# A two-helix minibinder against YciN

The starting design was a 64-residue minibinder with two helices lying against YciN, a protein from Gammaproteobacteria. All structures and effects on binding described here came from prediction, with nothing measured at the bench.

Target sequence: MSHKKPITEFELLLIANQLIQDHECYIEGMRATQVEEKEGVLVFKGEYFLTEQGLPTEKTTAVFNMFKYLAHHLSPEFTLQK

Starting binder: GEEEEEEELEAILENFTEFFFRFFRKLREAIRRGEDTAEDLRLFREFRRQLFEFIREVEERRRQ

This is the structural model for those sequences.
């Protein structure tokens, strides 16, 4: 079965944010600030570039695509410590 | 495997869908308050379009 490395949320976010900064689709200010695990999948949340009213902007979809990339890359390797 | 990838897509889609309904609710409230929402509505429709493309991607993978 899987031999995922246990990791704290803090440590995982450091890794995730390095990946974001190095990604070709990086947008300045893009950042993961939270991660949770659902049935073996890491789900990242963070800066969504929402309006002051909490509605999407042109950048919001790019954030969701980046967090999809993070889940694909990191879920096979890590599992969150309690 | 394909099962883990499908579970991954579904979990991410759940997050997209949660934001869709959050945005819908906020936009509806803004309209009720009489606010000018033309740009907000345009951006919401773009987000909705992206969500539906993602739903199609998930459905396509299920057929394979």
């Amino acid at each position: 079965m899987s031999h995922k490395k246990p990791i704290t949320e803090f440590e995982l976010l450091l890794i995730a944010n390095q990946l974001i900064q190095d990604h070709e689709c990086y947008i300045e200010g893009m950042r993961a600030t939270q991660v949770e695990e659902k049935e073996g999948v890491l789900v990242f949340k963070g800066e969504y570039f929402l309006t002051e009213q909490g509605l999407p902007t042109e950048k919001t979809t790019a954030v969701f695509n980046m967090f999809k990339y993070l889940a694909h890359h990191l879920s096979p390797e890590f599992t969150l410590q309690k | 495997g394909e099962e883990e990838e499908e579970e991954e897509l579904e979990a991410i889609l759940e997050n997209f869908t949660e934001f869709f309904f959050r945005f819908f609710r906020k936009l509806r409230e803004a309209i009720r308050r009489g606010e000018d929402t033309a740009e907000d509505l345009r951006l919401f429709r773009e987000f909705r379009r992206q969500l539906f493309e993602f739903i199609r991607e998930v459905e396509e993978r299920r057929r394979q």

The binder's first helix ran from the target's Val41 and His72, past Phe64, to the loop around Leu55 and Pro56. Its second helix met the same loop and followed the target helix bearing Thr61 and Lys68. Each mutant was compared with the parent sequence, the best design up to that point.

## Glutamate 8 to isoleucine, alanine 30 to arginine

In the binder's first helix, Glu8 lay against the target's Val41 and hydrogen-bonded to His72, while Ala30 had no steady partner. With these swaps, predicted binding improved, and both were kept. Ile8 gave up the hydrogen bonds but fitted among the target's Val41, Ala71, His72 and Ser75, and Arg30 reached its Gln53. That largely nonpolar patch may suit isoleucine, though either swap could have supplied the gain.

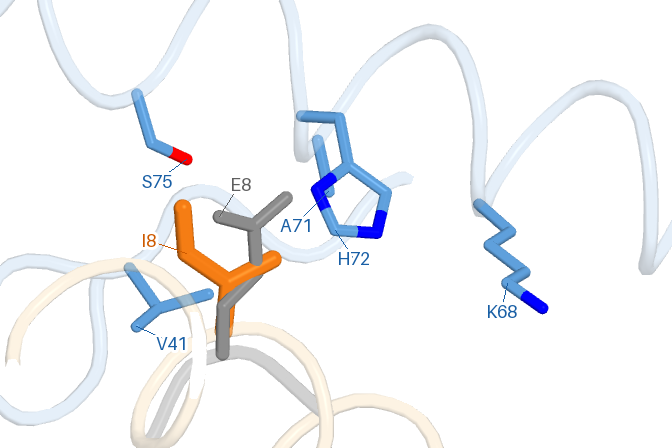
Glutamate 8 to isoleucine near the target's Val41, Ala71, His72 and Ser75, with the old side chain gray, the new one orange and target residues blue. Only one of the repeated predictions is pictured each time, with dashes for its possible hydrogen bonds; the description keeps to bonds found in a majority of the models.

## Phenylalanine 47 to methionine

Phe47, on the binder's second helix, rested on the target's Thr61 and Phe64. The mutant's predicted binding strength was far below the parent's, and no reliable complex emerged. A flexible methionine presumably could not replace a rigid ring against Phe64.

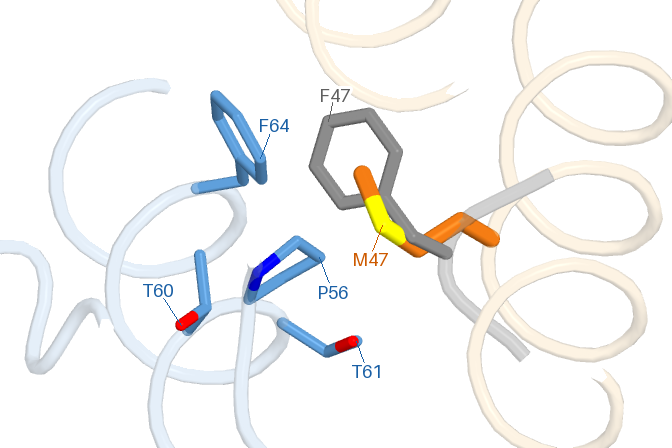
Phenylalanine 47 to methionine near the target's Thr61 and Phe64.

## Glutamate 5 to isoleucine, glutamate 14 to leucine

The binder's Glu5 leaned on the target's His72, and Glu14 grazed its Lys38. The pair was predicted to be highly unfavorable, leaving the binder's placement uncertain. These peripheral positions may need polar side chains, but the modest old contacts hardly explained so large a loss.

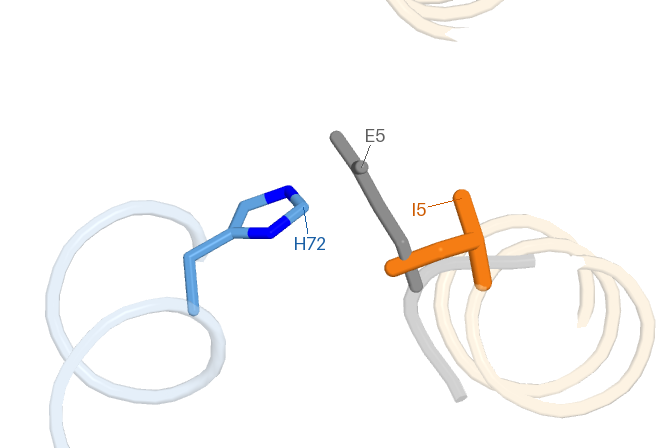
Glutamate 5 to isoleucine beside the target's His72, laid onto the parent's pose.

## Isoleucine 12 to glutamine, phenylalanine 23 to isoleucine, arginine 42 to lysine

The binder's Ile12 sat on the target's Lys68 and Ala71, Phe23 covered Leu50, Leu55, Pro56 and Thr60, and Arg42 formed a salt bridge with Glu58. Incorporating these swaps reduced predicted affinity. Gln12 kept its neighbors and added a hydrogen bond to the backbone of target Leu42, but Ile23 held only Pro56 and Lys42 lost the bridge. Either loss could have mattered.

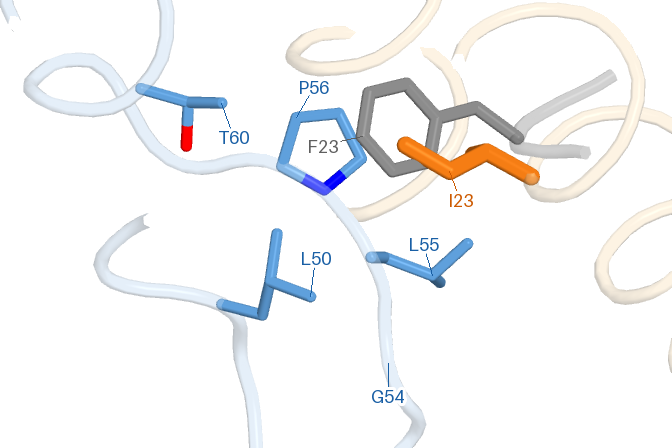
Phenylalanine 23 to isoleucine near the target's Leu50, Leu55, Pro56 and Thr60.

## Phenylalanine 23 to isoleucine

Here only the binder's Phe23, the ring spanning the target's Leu50 to Pro56 loop, was changed. As a result, computed affinity fell steeply, with no dependable binding arrangement. Isoleucine was probably too short to cover the loop. Why it fared worse alone than in the triple mutant was unclear.

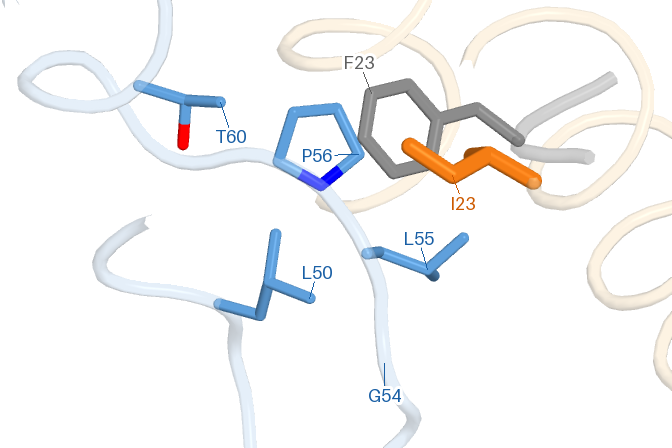
Phenylalanine 23 to isoleucine alone, by the target's Leu50, Leu55 and Pro56.

## Alanine 11 to glycine, isoleucine 12 to leucine, aspartate 40 to isoleucine

The binder's Ala11 touched the target's Val41, Ile12 met Lys68 and Ala71, and Asp40 met Leu55. Predicted binding deteriorated sharply, and the complex could not be placed with confidence. Glycine removes a methyl group and destabilizes helices, making it a plausible but unproven culprit.

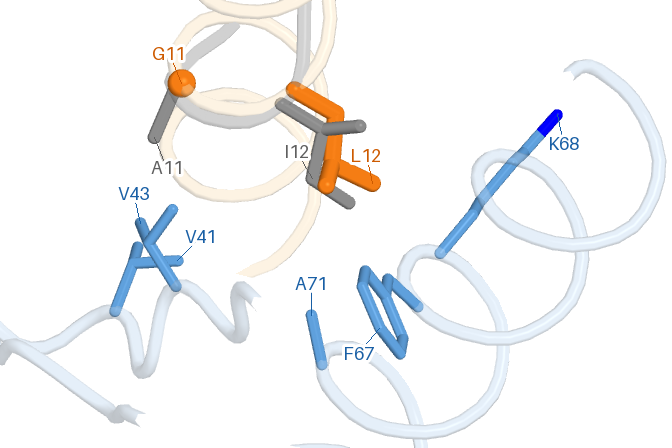
Isoleucine 12 to leucine and alanine 11 to glycine near the target's Val41, Lys68 and Ala71, laid onto the parent's pose.

## Phenylalanine 16 to tyrosine

The binder's Phe16 packed against the target's Phe64. Modelled binding strength seemed about level with the parent sequence, which stayed in place. Tyr16 kept that contact, suggesting that the ring did the work and the hydroxyl added little.

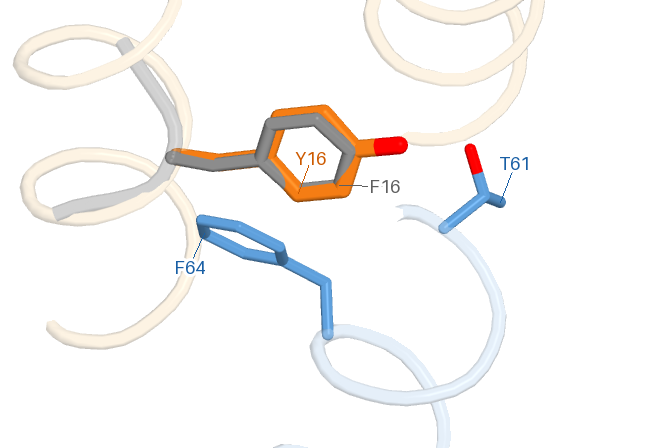
Phenylalanine 16 to tyrosine near the target's Thr61 and Phe64.

## Asparagine 15 to glutamate

The binder's Asn15 only brushed the target's Val43, Lys45, Tyr48 and Phe64. The swap was predicted to favor binding and joined the parent sequence. Glu15 also made only light contacts, now including target Lys38. A negative charge near the two lysines was the likeliest benefit.

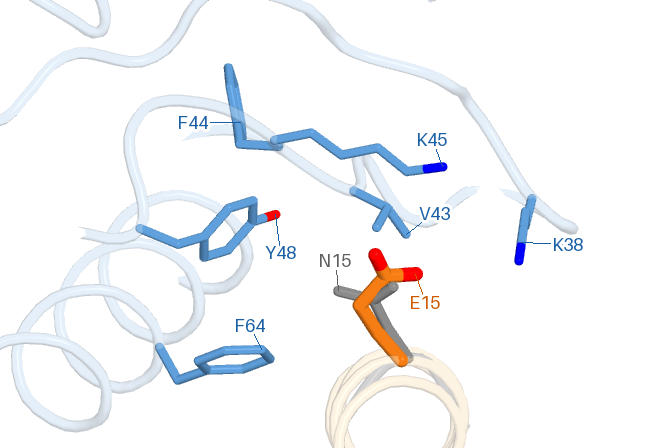
Asparagine 15 to glutamate near the target's Lys38, Val43, Lys45 and Tyr48.

## Glutamate 7 to arginine, phenylalanine 47 to methionine

The binder's Glu7 sat near the target's similarly charged Glu39, and Phe47 lay on Thr60 and Phe64. Incorporating both swaps cut predicted affinity drastically and left no trustworthy pose. Met47 had done the same alone, so this said little about Arg7.

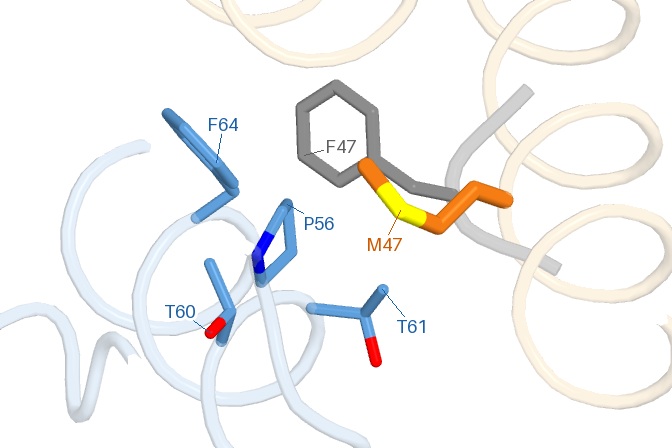
Phenylalanine 47 to methionine near the target's Thr60 and Phe64.

## Glutamate 7 to aspartate, phenylalanine 23 to asparagine

The binder's Glu7 still faced the target's Glu39, and Phe23 covered the Leu50 to Pro56 loop. Computed affinity dropped severely, and the docking became uncertain. Aspartate preserved the like charge, so suspicion fell mainly on the small, polar asparagine facing a hydrophobic surface.

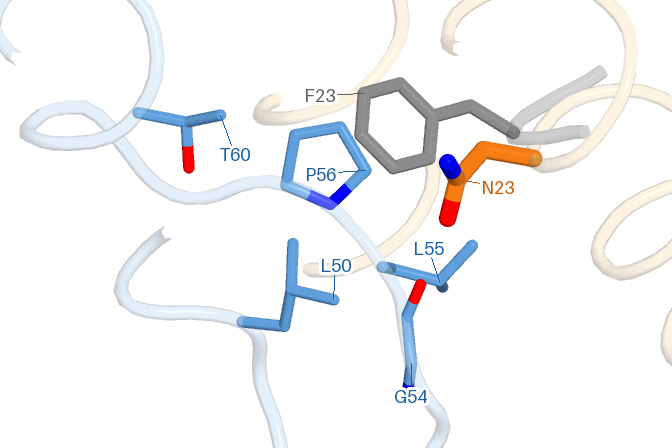
Phenylalanine 23 to asparagine near the target's Leu50, Leu55 and Pro56.

## Glutamate 7 to arginine, leucine 9 to arginine

This mutant altered the binder's Glu7, beside target Glu39, and Leu9, which rested on target His72. Binding was predicted to improve, and both swaps were carried forward. Arg7 hydrogen-bonded to the backbone of Glu39, whereas Arg9 scarcely reached His72. Relief of charge repulsion at position 7 seemed the more likely cause, though it was not isolated.

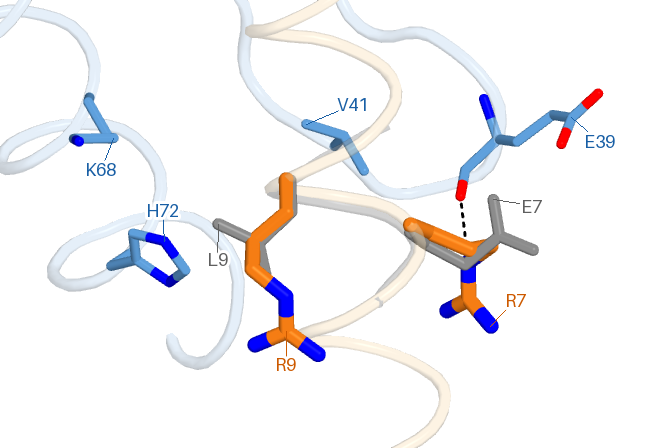
Glutamate 7 to arginine and leucine 9 to arginine near the target's Glu39 and His72.

## Alanine 11 to valine

The binder's Ala11 offered just a methyl group to the target's Val41. The mutant's predicted binding strength exceeded the parent's, so valine stayed. Val11 touched both Glu39 and Val41 of the target, and the binder's Ile12 now met Val41 too. The extra bulk apparently filled space beside this strand.

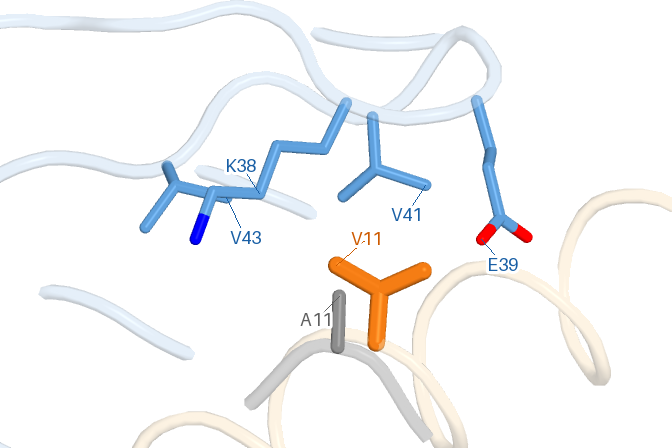
Alanine 11 to valine near the target's Glu39, Val41 and Val43.

## Threonine 17 to leucine, glutamate 46 to glutamine, glutamine 50 to arginine

The binder's Thr17 and Glu46 had no steady target partners, while Gln50 touched the target's Thr61. The set was roughly neutral for predicted binding and was not adopted. Leu17 stayed clear of the target and Gln46 skimmed its Glu58. Arg50 hydrogen-bonded to target Asn65 but approached Lys68, so repulsion may have offset the new bond.

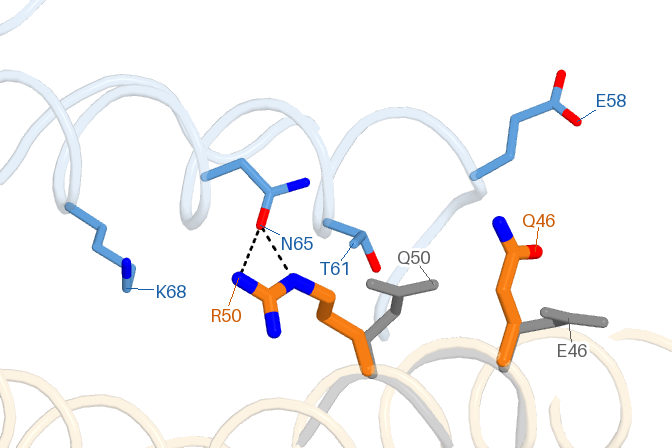
Glutamine 50 to arginine and glutamate 46 to glutamine near the target's Glu58, Thr61, Asn65 and Lys68.

## Isoleucine 12 to lysine, phenylalanine 16 to asparagine, phenylalanine 23 to tryptophan

The binder's Ile12 contacted the target's Val41, Lys68 and Ala71, Phe16 met Phe64, and Phe23 met Leu50, Leu55 and Pro56. Incorporating the three swaps greatly reduced predicted affinity. Lys12 lost Val41, Asn16 faced Phe64 without a ring, and Trp23 retained only Pro56. Salt bridges to target Lys45 and Lys68 also vanished. Poorer hydrophobic packing was the probable cause, though no single swap could be blamed.

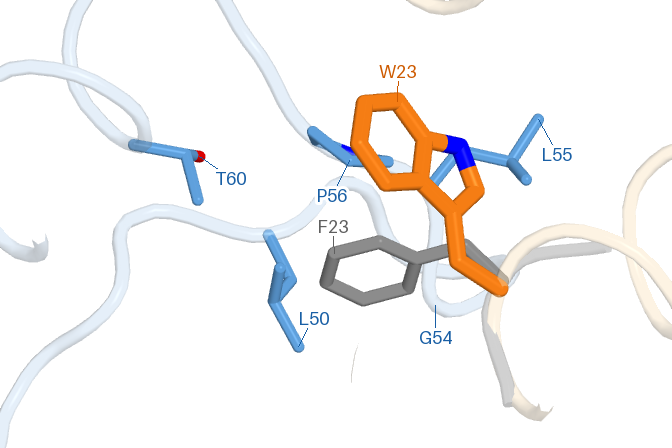
Phenylalanine 23 to tryptophan near the target's Leu50, Leu55 and Pro56.

## Arginine 9 to leucine, glutamine 50 to arginine

The binder's Arg9 had only a glancing contact with target His72, and Gln50 lay on Thr61. As a result of these swaps, computed affinity decreased. Leu9 regained His72, but Arg50 made no bond to Asn65 this time. The binder's Glu5 lost a hydrogen bond to His72 and Glu15 its salt bridge to Lys45, which may have contributed.

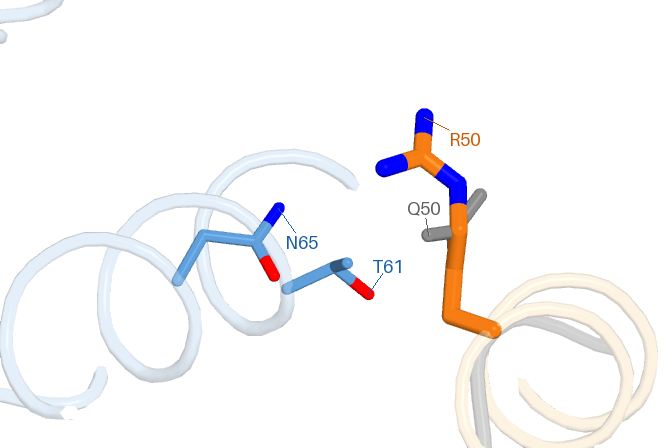
Glutamine 50 to arginine near the target's Thr61 and Asn65.

## Arginine 9 to leucine, glutamine 50 to tyrosine, phenylalanine 54 to isoleucine

The binder's Arg9 and Gln50 again started beside the target's His72 and Thr61, and Phe54 lay on its Lys68. Predicted binding improved, and all three swaps were kept. Leu9 packed against His72, Ile54 held Lys68, and Tyr50 spread over Thr61, Phe64 and Asn65, hydrogen-bonding to the last. Since the preceding mutant also had Leu9, the difference pointed to positions 50 and 54, most plausibly tyrosine's broader contact.

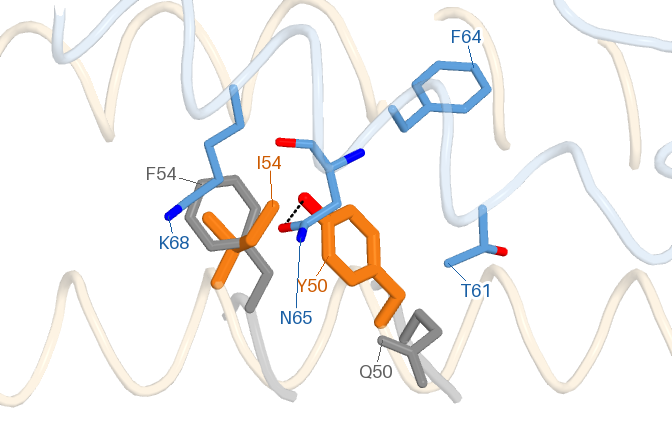
Glutamine 50 to tyrosine and phenylalanine 54 to isoleucine near the target's Thr61, Phe64, Asn65 and Lys68.

## The resulting design and what YciN favors

That last mutant was the best overall, with a confidently modelled interface and far better predicted binding than the start. It carried Arg7, Ile8, Val11, Glu15, Arg30, Tyr50 and Ile54, with position 9 back at leucine.

Final binder: GEEEEERILEVILEEFTEFFFRFFRKLRERIRRGEDTAEDLRLFREFRRYLFEIIREVEERRRQ

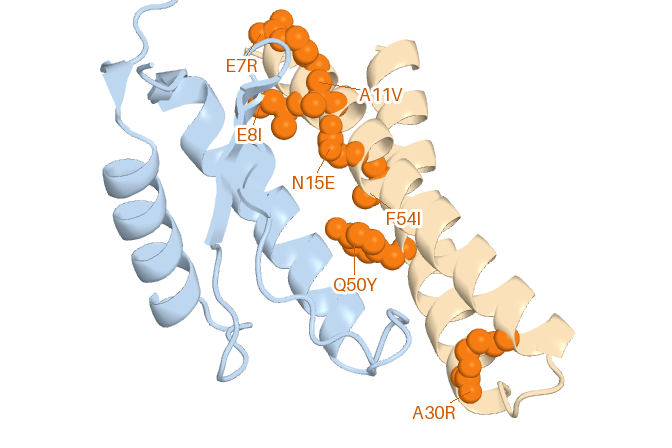
The final complex, with the target pale blue, the binder pale orange and side chains that differ from the start as orange spheres.

The predictions favored rings around the target's Phe64 and neighboring loop: phenylalanine at binder positions 23 and 47, phenylalanine or tyrosine at 16, and probably tyrosine at 50. The binder's Phe19, never varied, belonged to the same cluster. Against the target's Val41, Ala71 and His72, they favored branched hydrophobic side chains, most clearly valine at binder position 11, alongside isoleucines at 8 and 12.

At the edges, complementary charge appeared useful: the binder's Glu15 paired with target Lys38, Arg7 lay by Glu39, and Arg42 bridged to Glu58. The predictions argued most firmly against isoleucine at 23 and methionine at 47, and every mutant lacking either phenylalanine fared worse. Glycine at 11, polar residues at 12 and 16, and hydrophobic replacements for Glu5 and Glu14 also looked risky, though they were tried only in combination.